# Substitutions in a minibinder against a Coriobacteriales thioredoxin

Target thioredoxin: MHLRELAPGEQLEDIIASSPLALLQFGTQSCAPCGALHQKIDSWLDEREKTPGHLPLAAVYISLDEHPALAAQADVLSAPTLRFYAEGQLWAEAKGYFSLEAFLGRAERAEQILQEGTASQTR

Starting 63-residue binder: SVERVAAILASYDKEENFLFLRPHLGIKDPGVELSEEQKEFLRELAQQPGMKQVVEDFLKDIQ

In silico complex, binder last:
Amino acid sequence: MHLRELAPGEQLEDIIASSPLALLQFGTQSCAPCGALHQKIDSWLDEREKTPGHLPLAAVYISLDEHPALAAQADVLSAPTLRFYAEGQLWAEAKGYFSLEAFLGRAERAEQILQEGTASQTR
Amino acid sequence: SVERVAAILASYDKEENFLFLRPHLGIKDPGVELSEEQKEFLRELAQQPGMKQVVEDFLKDIQ
């Protein structure tokens, strides 16, 4: 599994609503660290796919160069920016100087909580 | 049972409580009117030790 590029005309709101979990990376062509970050996220997604029991996750890369109106609407002012959504709510955001490990750990916690909420229903 | 849910929520922080309760109650959209079943659950949960503030915060969050 890997970050797919945002399709022409595709809406972020639809992506966020389409899955219990969504991971978004915002980048630009001039963003030196964006490529390495993309590769690290693809590796994490790959390991996640190999492990059974995960909830569905939408993973999308957004080029701010190709989608300038979307950047303004989403209030994304810099690259790289990561956002993680859980049940349609912004759960984690990383920009500037950040620990990818901390961001991904917080994302994994959100999945655990959702699974606990659903499992408690089945009583 | 509300007792079991209260025990789970006592171990969480505020944001984690919200993330648990939305799918537990089947709430998908912001601003949707709560059903009578959802309201009754929240009233019963609020009676559990330490849960009144949790429920009040959650109701504010889903407005």

All structures and outcomes here were computed, with no binding measurements behind them.

The site ran along the target helix from R106 to Q121 and took in neighboring A86, E87, Q89 and W91. The binder met it mainly with helix 2, whose L19 lay against hydrophobic target residues A86, W91, A110, I113 and L114. Binder E15 and E16 formed salt bridges with target R106 and R109, respectively, while binder F20, P23 and H24 covered the helix farther along.

## Round 1: Q4 and K20

R to Q at position 4 with F to K at position 20 probably bound far more loosely than the starting design, which remained the running best. Binder R4, in helix 1, had been near target R123, and binder F20 had rested on target E116 and G117. Losing that aromatic packing may have outweighed any relief of charge repulsion.

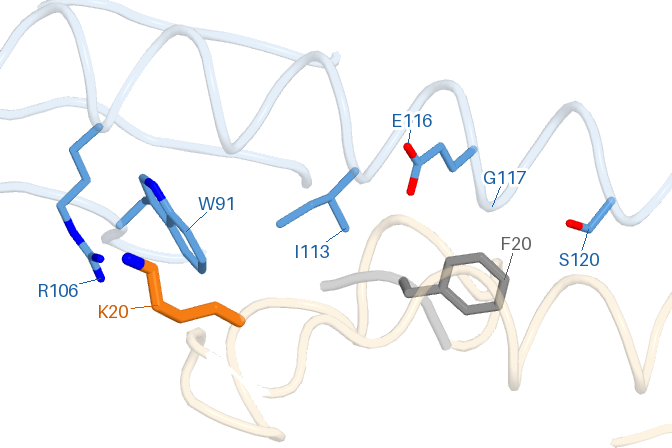
F to K at position 20, overlaid on the earlier pose near target E116 and G117, with the old side chain gray, the new orange and target residues blue. These views use one predicted model apiece and draw its polar contacts as dashes; some don't hold up in repeat predictions, and the text doesn't count them.

## Round 2: L24 and R26

When H to L at position 24 and G to R at position 26 were modeled, the complex was greatly destabilized. Binder H24 had hydrogen-bonded to the backbone of target G117, which a leucine side chain cannot do, while loop residue G26 had only grazed target Q121. The variant could not be placed reliably, leaving the cause uncertain.

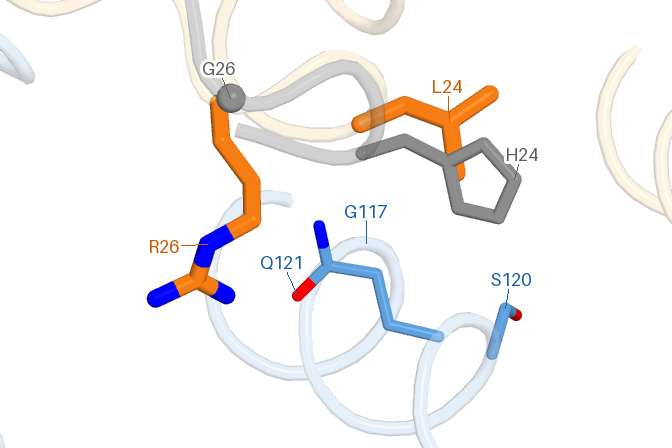
H to L at position 24 and G to R at position 26, overlaid on the earlier pose near target G117, S120 and Q121.

## Round 3: I20 and L23

If tested, F to I at position 20 with P to L at position 23 was expected to fall far behind the running best. Binder P23 had lain against target L114. Both replacements were hydrophobic, suggesting that shape mattered as well as greasiness.

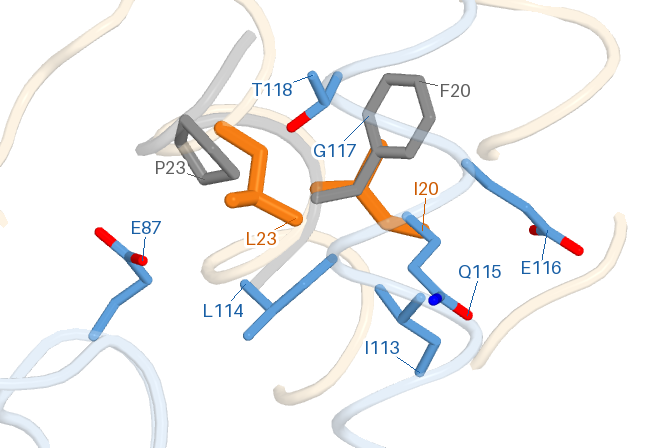
F to I at position 20 and P to L at position 23, overlaid on the earlier pose near target L114 and G117.

## Round 4: R12 and G16

Adding Y to R at position 12 and E to G at position 16 was predicted to make binding much weaker. Binder Y12, in a loop, and E16 had both covered target I113. Glycine could not keep the salt bridge to target R109 and may also have loosened helix 2.

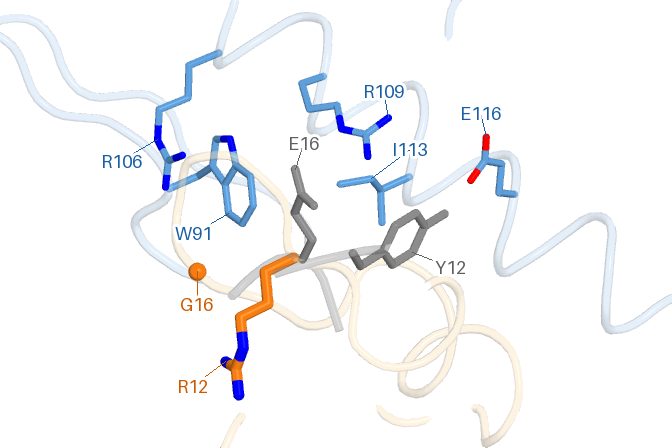
Y to R at position 12 and E to G at position 16, overlaid on the earlier pose near target R109 and I113.

## Round 5: K20 and L23

F to K at position 20 with P to L at position 23 was flagged as probably far looser than the running best. Both substitutions had appeared with other partners, so neither was isolated. Trading two rings for flexible chains plausibly spoiled the fit around target L114 and G117.

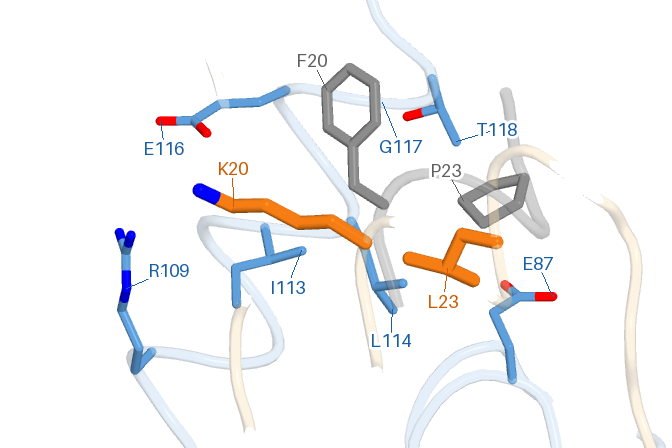
F to K at position 20 and P to L at position 23, near target L114, E116 and G117.

## Round 6: V12 and K23

Modeling Y to V at position 12 with P to K at position 23 strongly destabilized the complex. Valine may have been too short to reach target I113 as tyrosine had, and lysine brought a charge to a position beside target L114.

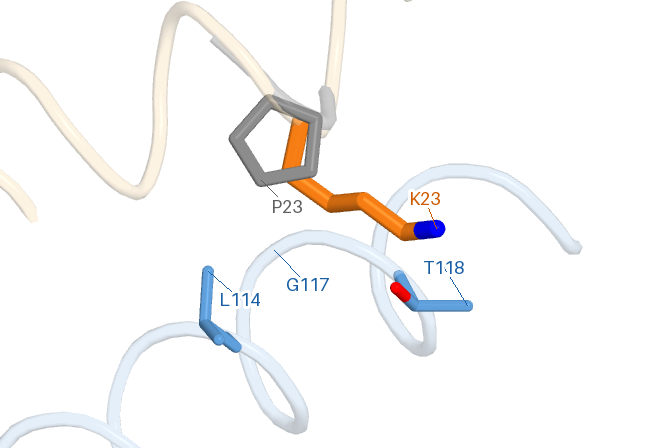
P to K at position 23, overlaid on the earlier pose near target L114, G117 and T118.

## Round 7: I2 and F24

V to I at position 2 with H to F at position 24 was expected to come out ahead, and the pair became part of the running best. Position 2 made no lasting target contact before or after. Binder F24 exchanged histidine's hydrogen bond to target G117 for packing there, and kept the contacts with target S120 and Q121. Glycine leaves a helix surface open, which may have suited a flat nonpolar ring, although I2 could also have contributed. Meanwhile, binder P23 eased away from target L114.

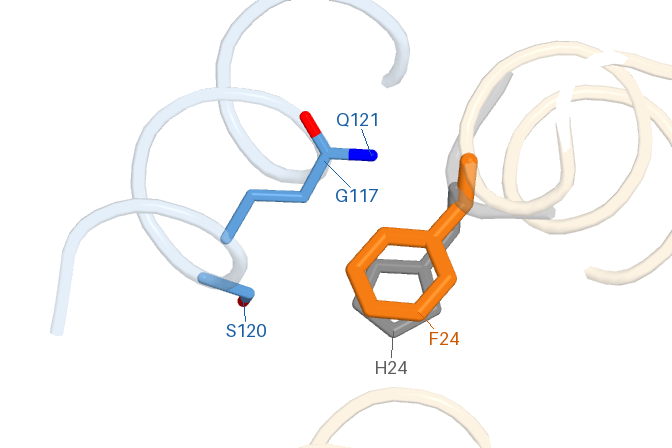
H to F at position 24, near target G117, S120 and Q121.

## Round 8: R12 and K20

Introducing Y to R at position 12 and F to K at position 20 was predicted to weaken binding sharply. The two aromatic rings had covered target I113, E116 and G117. Flexible cations presumably made poor replacements, particularly on a target helix already carrying R106 and R109.

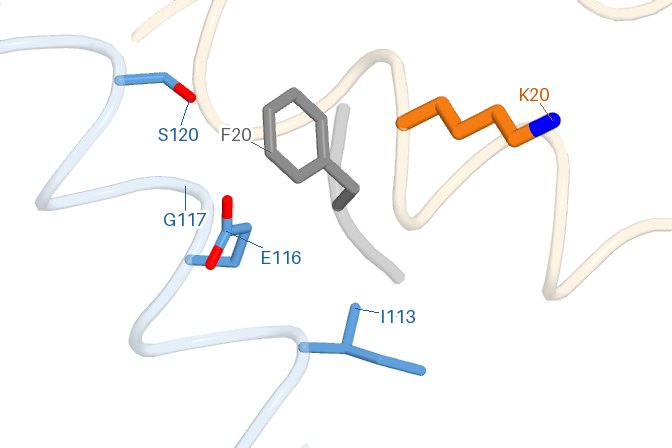
F to K at position 20, overlaid on the earlier pose near target I113, E116 and G117.

## Round 9: H8 and H20

I to H at position 8 with F to H at position 20 was computed to bind far more loosely than the running best. Binder I8, in helix 1, had only brushed target E116 and S120. Histidine kept a ring at position 20, but two more polar side chains may have packed poorly in this region.

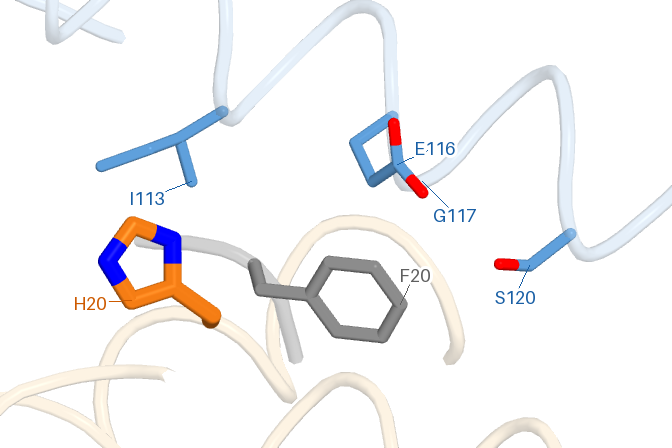
F to H at position 20, overlaid on the earlier pose near target E116, G117 and S120.

## Round 10: V16 and R23

When E to V at position 16 and P to R at position 23 were modeled, the complex was severely destabilized. Binder P23 had been making only glancing contacts, whereas E16 had engaged target W91, R109 and I113. Valine lacks the charge and favors helices less, which offered one possible explanation.

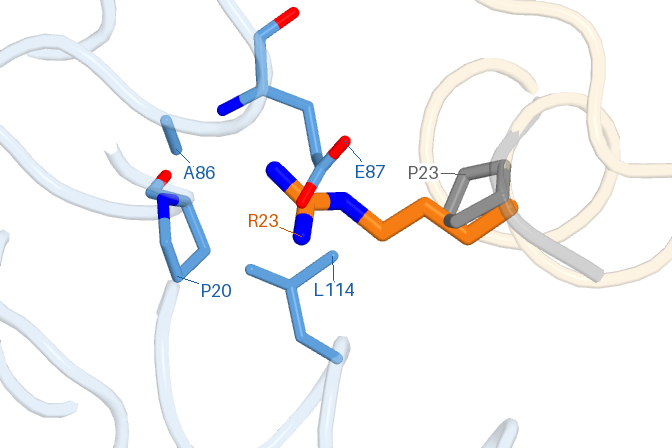
P to R at position 23, overlaid on the earlier pose near target E87 and L114.

## Round 11: A15 and K19

In a test, E to A at position 15 with L to K at position 19 was expected to trail the running best badly. Alanine could not bridge to target R106, and lysine would have put a charge into the hydrophobic patch that binder L19 had filled. Either could have been costly.

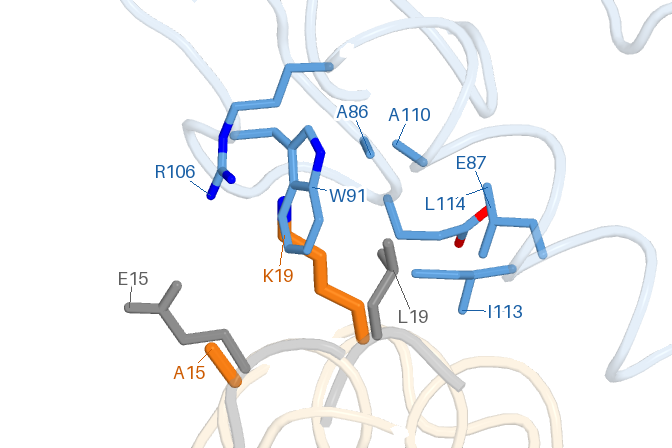
E to A at position 15 and L to K at position 19, overlaid on the earlier pose near target W91, R106 and L114.

## Round 12: R23 and E48

Adding P to R at position 23 and Q to E at position 48 was predicted to make binding much tighter, and both were carried forward with I2 and F24. Where proline had skimmed the surface, binder R23 formed a salt bridge with target E87, lay along L114 and G117, and hydrogen-bonded to T118. A backbone hydrogen bond linked it to target Q121, and binder R22 gained contact with target Q89.

Arginine's long stem and charged tip appeared to suit a nonpolar surface with polar partners beyond it. Loop position 48 had no persistent target contact, so R23 was the likelier contributor, though it was never tried alone. Its presence in round 10 suggested that V16 had been the problem there.

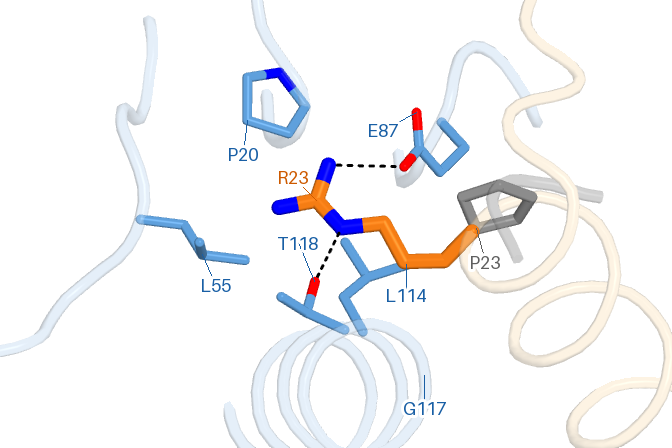
P to R at position 23, near target E87, L114, G117 and T118.

## Round 13: N13 and R26

D to N at position 13 with G to R at position 26 was probably indistinguishable from the running best and was not kept. Loop position 13 stayed off the interface. Binder R26 gained packing and a hydrogen bond with target Q121, perhaps too exposed to water to add much.

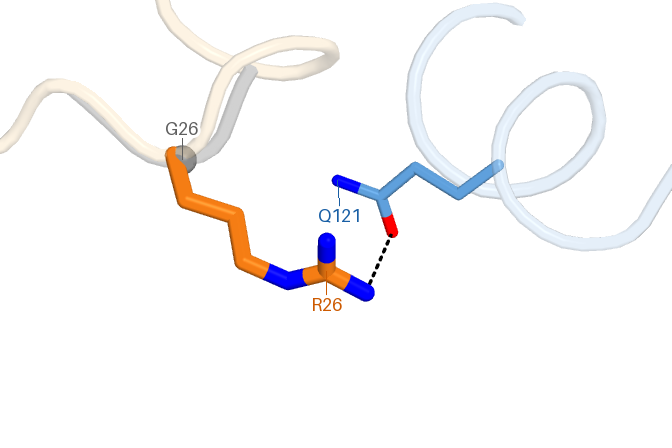
G to R at position 26, beside target Q121.

## Round 14: R26 and E52

When G to R at position 26 and K to E at position 52 were modeled, the complex was essentially unaffected, and the running best stood. Position 52, in helix 4, made no steady target contact. Binder R26 touched target Q121, binder Y12 and F18 reached target R109 and Q89, respectively, and binder R22 switched from target Q89 to the E87 backbone. These added contacts brought no evident benefit.

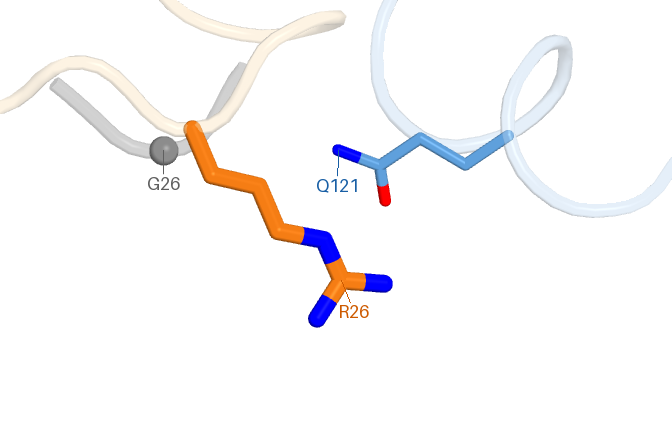
G to R at position 26, beside target Q121.

## Round 15: R26 and K44

If tested, G to R at position 26 with E to K at position 44 was expected to finish level with the running best, which was retained. Binder R26 again hydrogen-bonded to target Q121, while position 44, in helix 3, stayed uninvolved. Arginine thus seemed tolerated at position 26, casting suspicion on L24 in round 2.

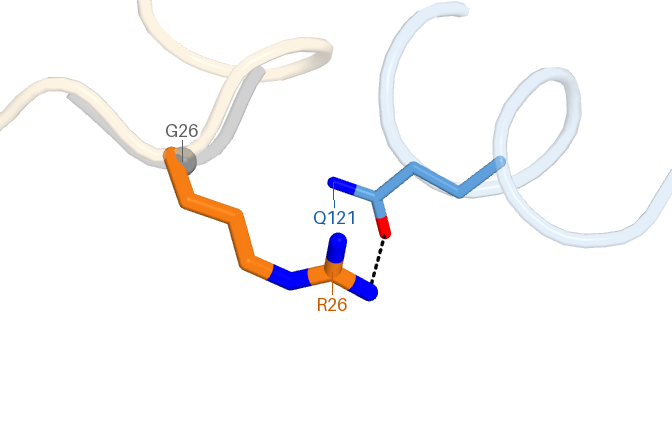
G to R at position 26, beside target Q121.

## Round 16: K16 and A24

Adding E to K at position 16 and F to A at position 24 was predicted to make binding far weaker. The charge reversal probably turned attraction to target R109 into repulsion, and alanine removed the ring that had covered target S120 and Q121.

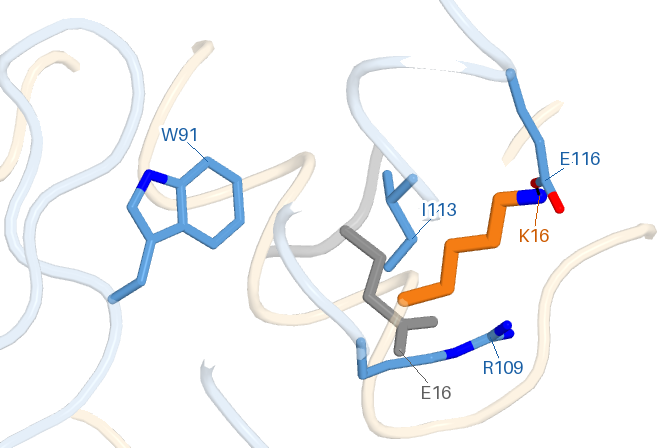
E to K at position 16, near target W91, R109 and I113.

## Round 17: N20 and S24

F to N at position 20 with F to S at position 24 was flagged as probably much looser than the running best. The two rings had covered target E116, G117, S120 and Q121. Small polar side chains presumably could not replace that surface, and no dependable binding arrangement emerged.

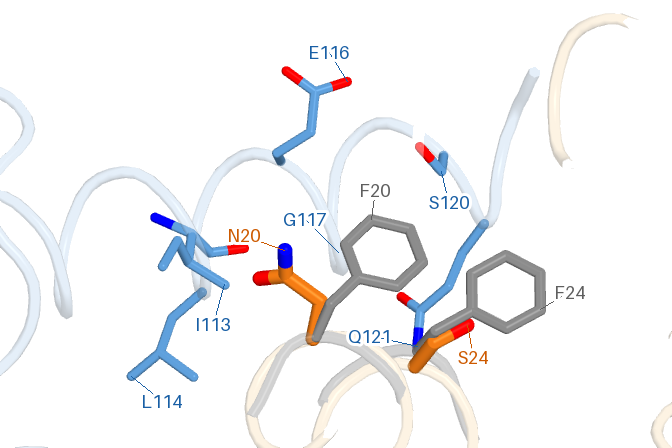
F to N at position 20 and F to S at position 24, overlaid on the earlier pose near target G117, S120 and Q121.

## The final design

The best design came from round 12 and carried I2, R23, F24 and E48. It was predicted to bind far better than the start, with a confidently modeled interface.

Final sequence: SIERVAAILASYDKEENFLFLRRFLGIKDPGVELSEEQKEFLRELAQEPGMKQVVEDFLKDIQ

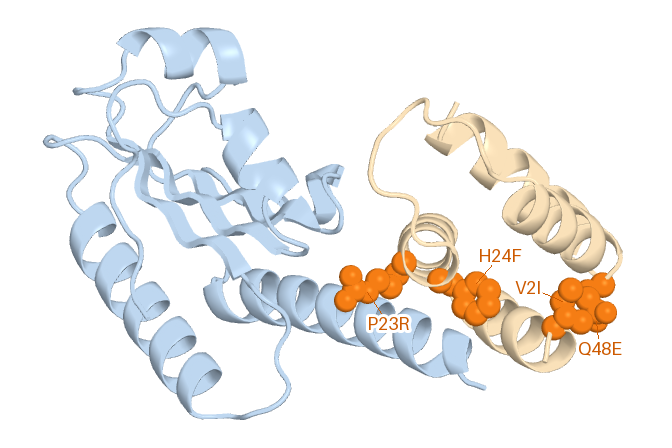
The final complex, with the target pale blue, the binder pale orange and side chains differing from the start as orange spheres.

## What this target wants

The predictions favored a binder helix with leucine at position 19 on the target's hydrophobic patch, and glutamates at 15 and 16 facing target R106 and R109. They also favored phenylalanines at 20 and 24 over the target stretch from E116 to Q121, tyrosine at 12 against target I113, and arginine at 23 reaching target E87 and T118. Because substitutions came in pairs, these individual preferences remained inferences.

The predictions disfavored designs that removed the glutamates, put a charge at 19, or replaced the rings at 12, 20 or 24 with smaller or charged side chains. Extra contact with target Q121 from position 26 offered no clear predicted gain.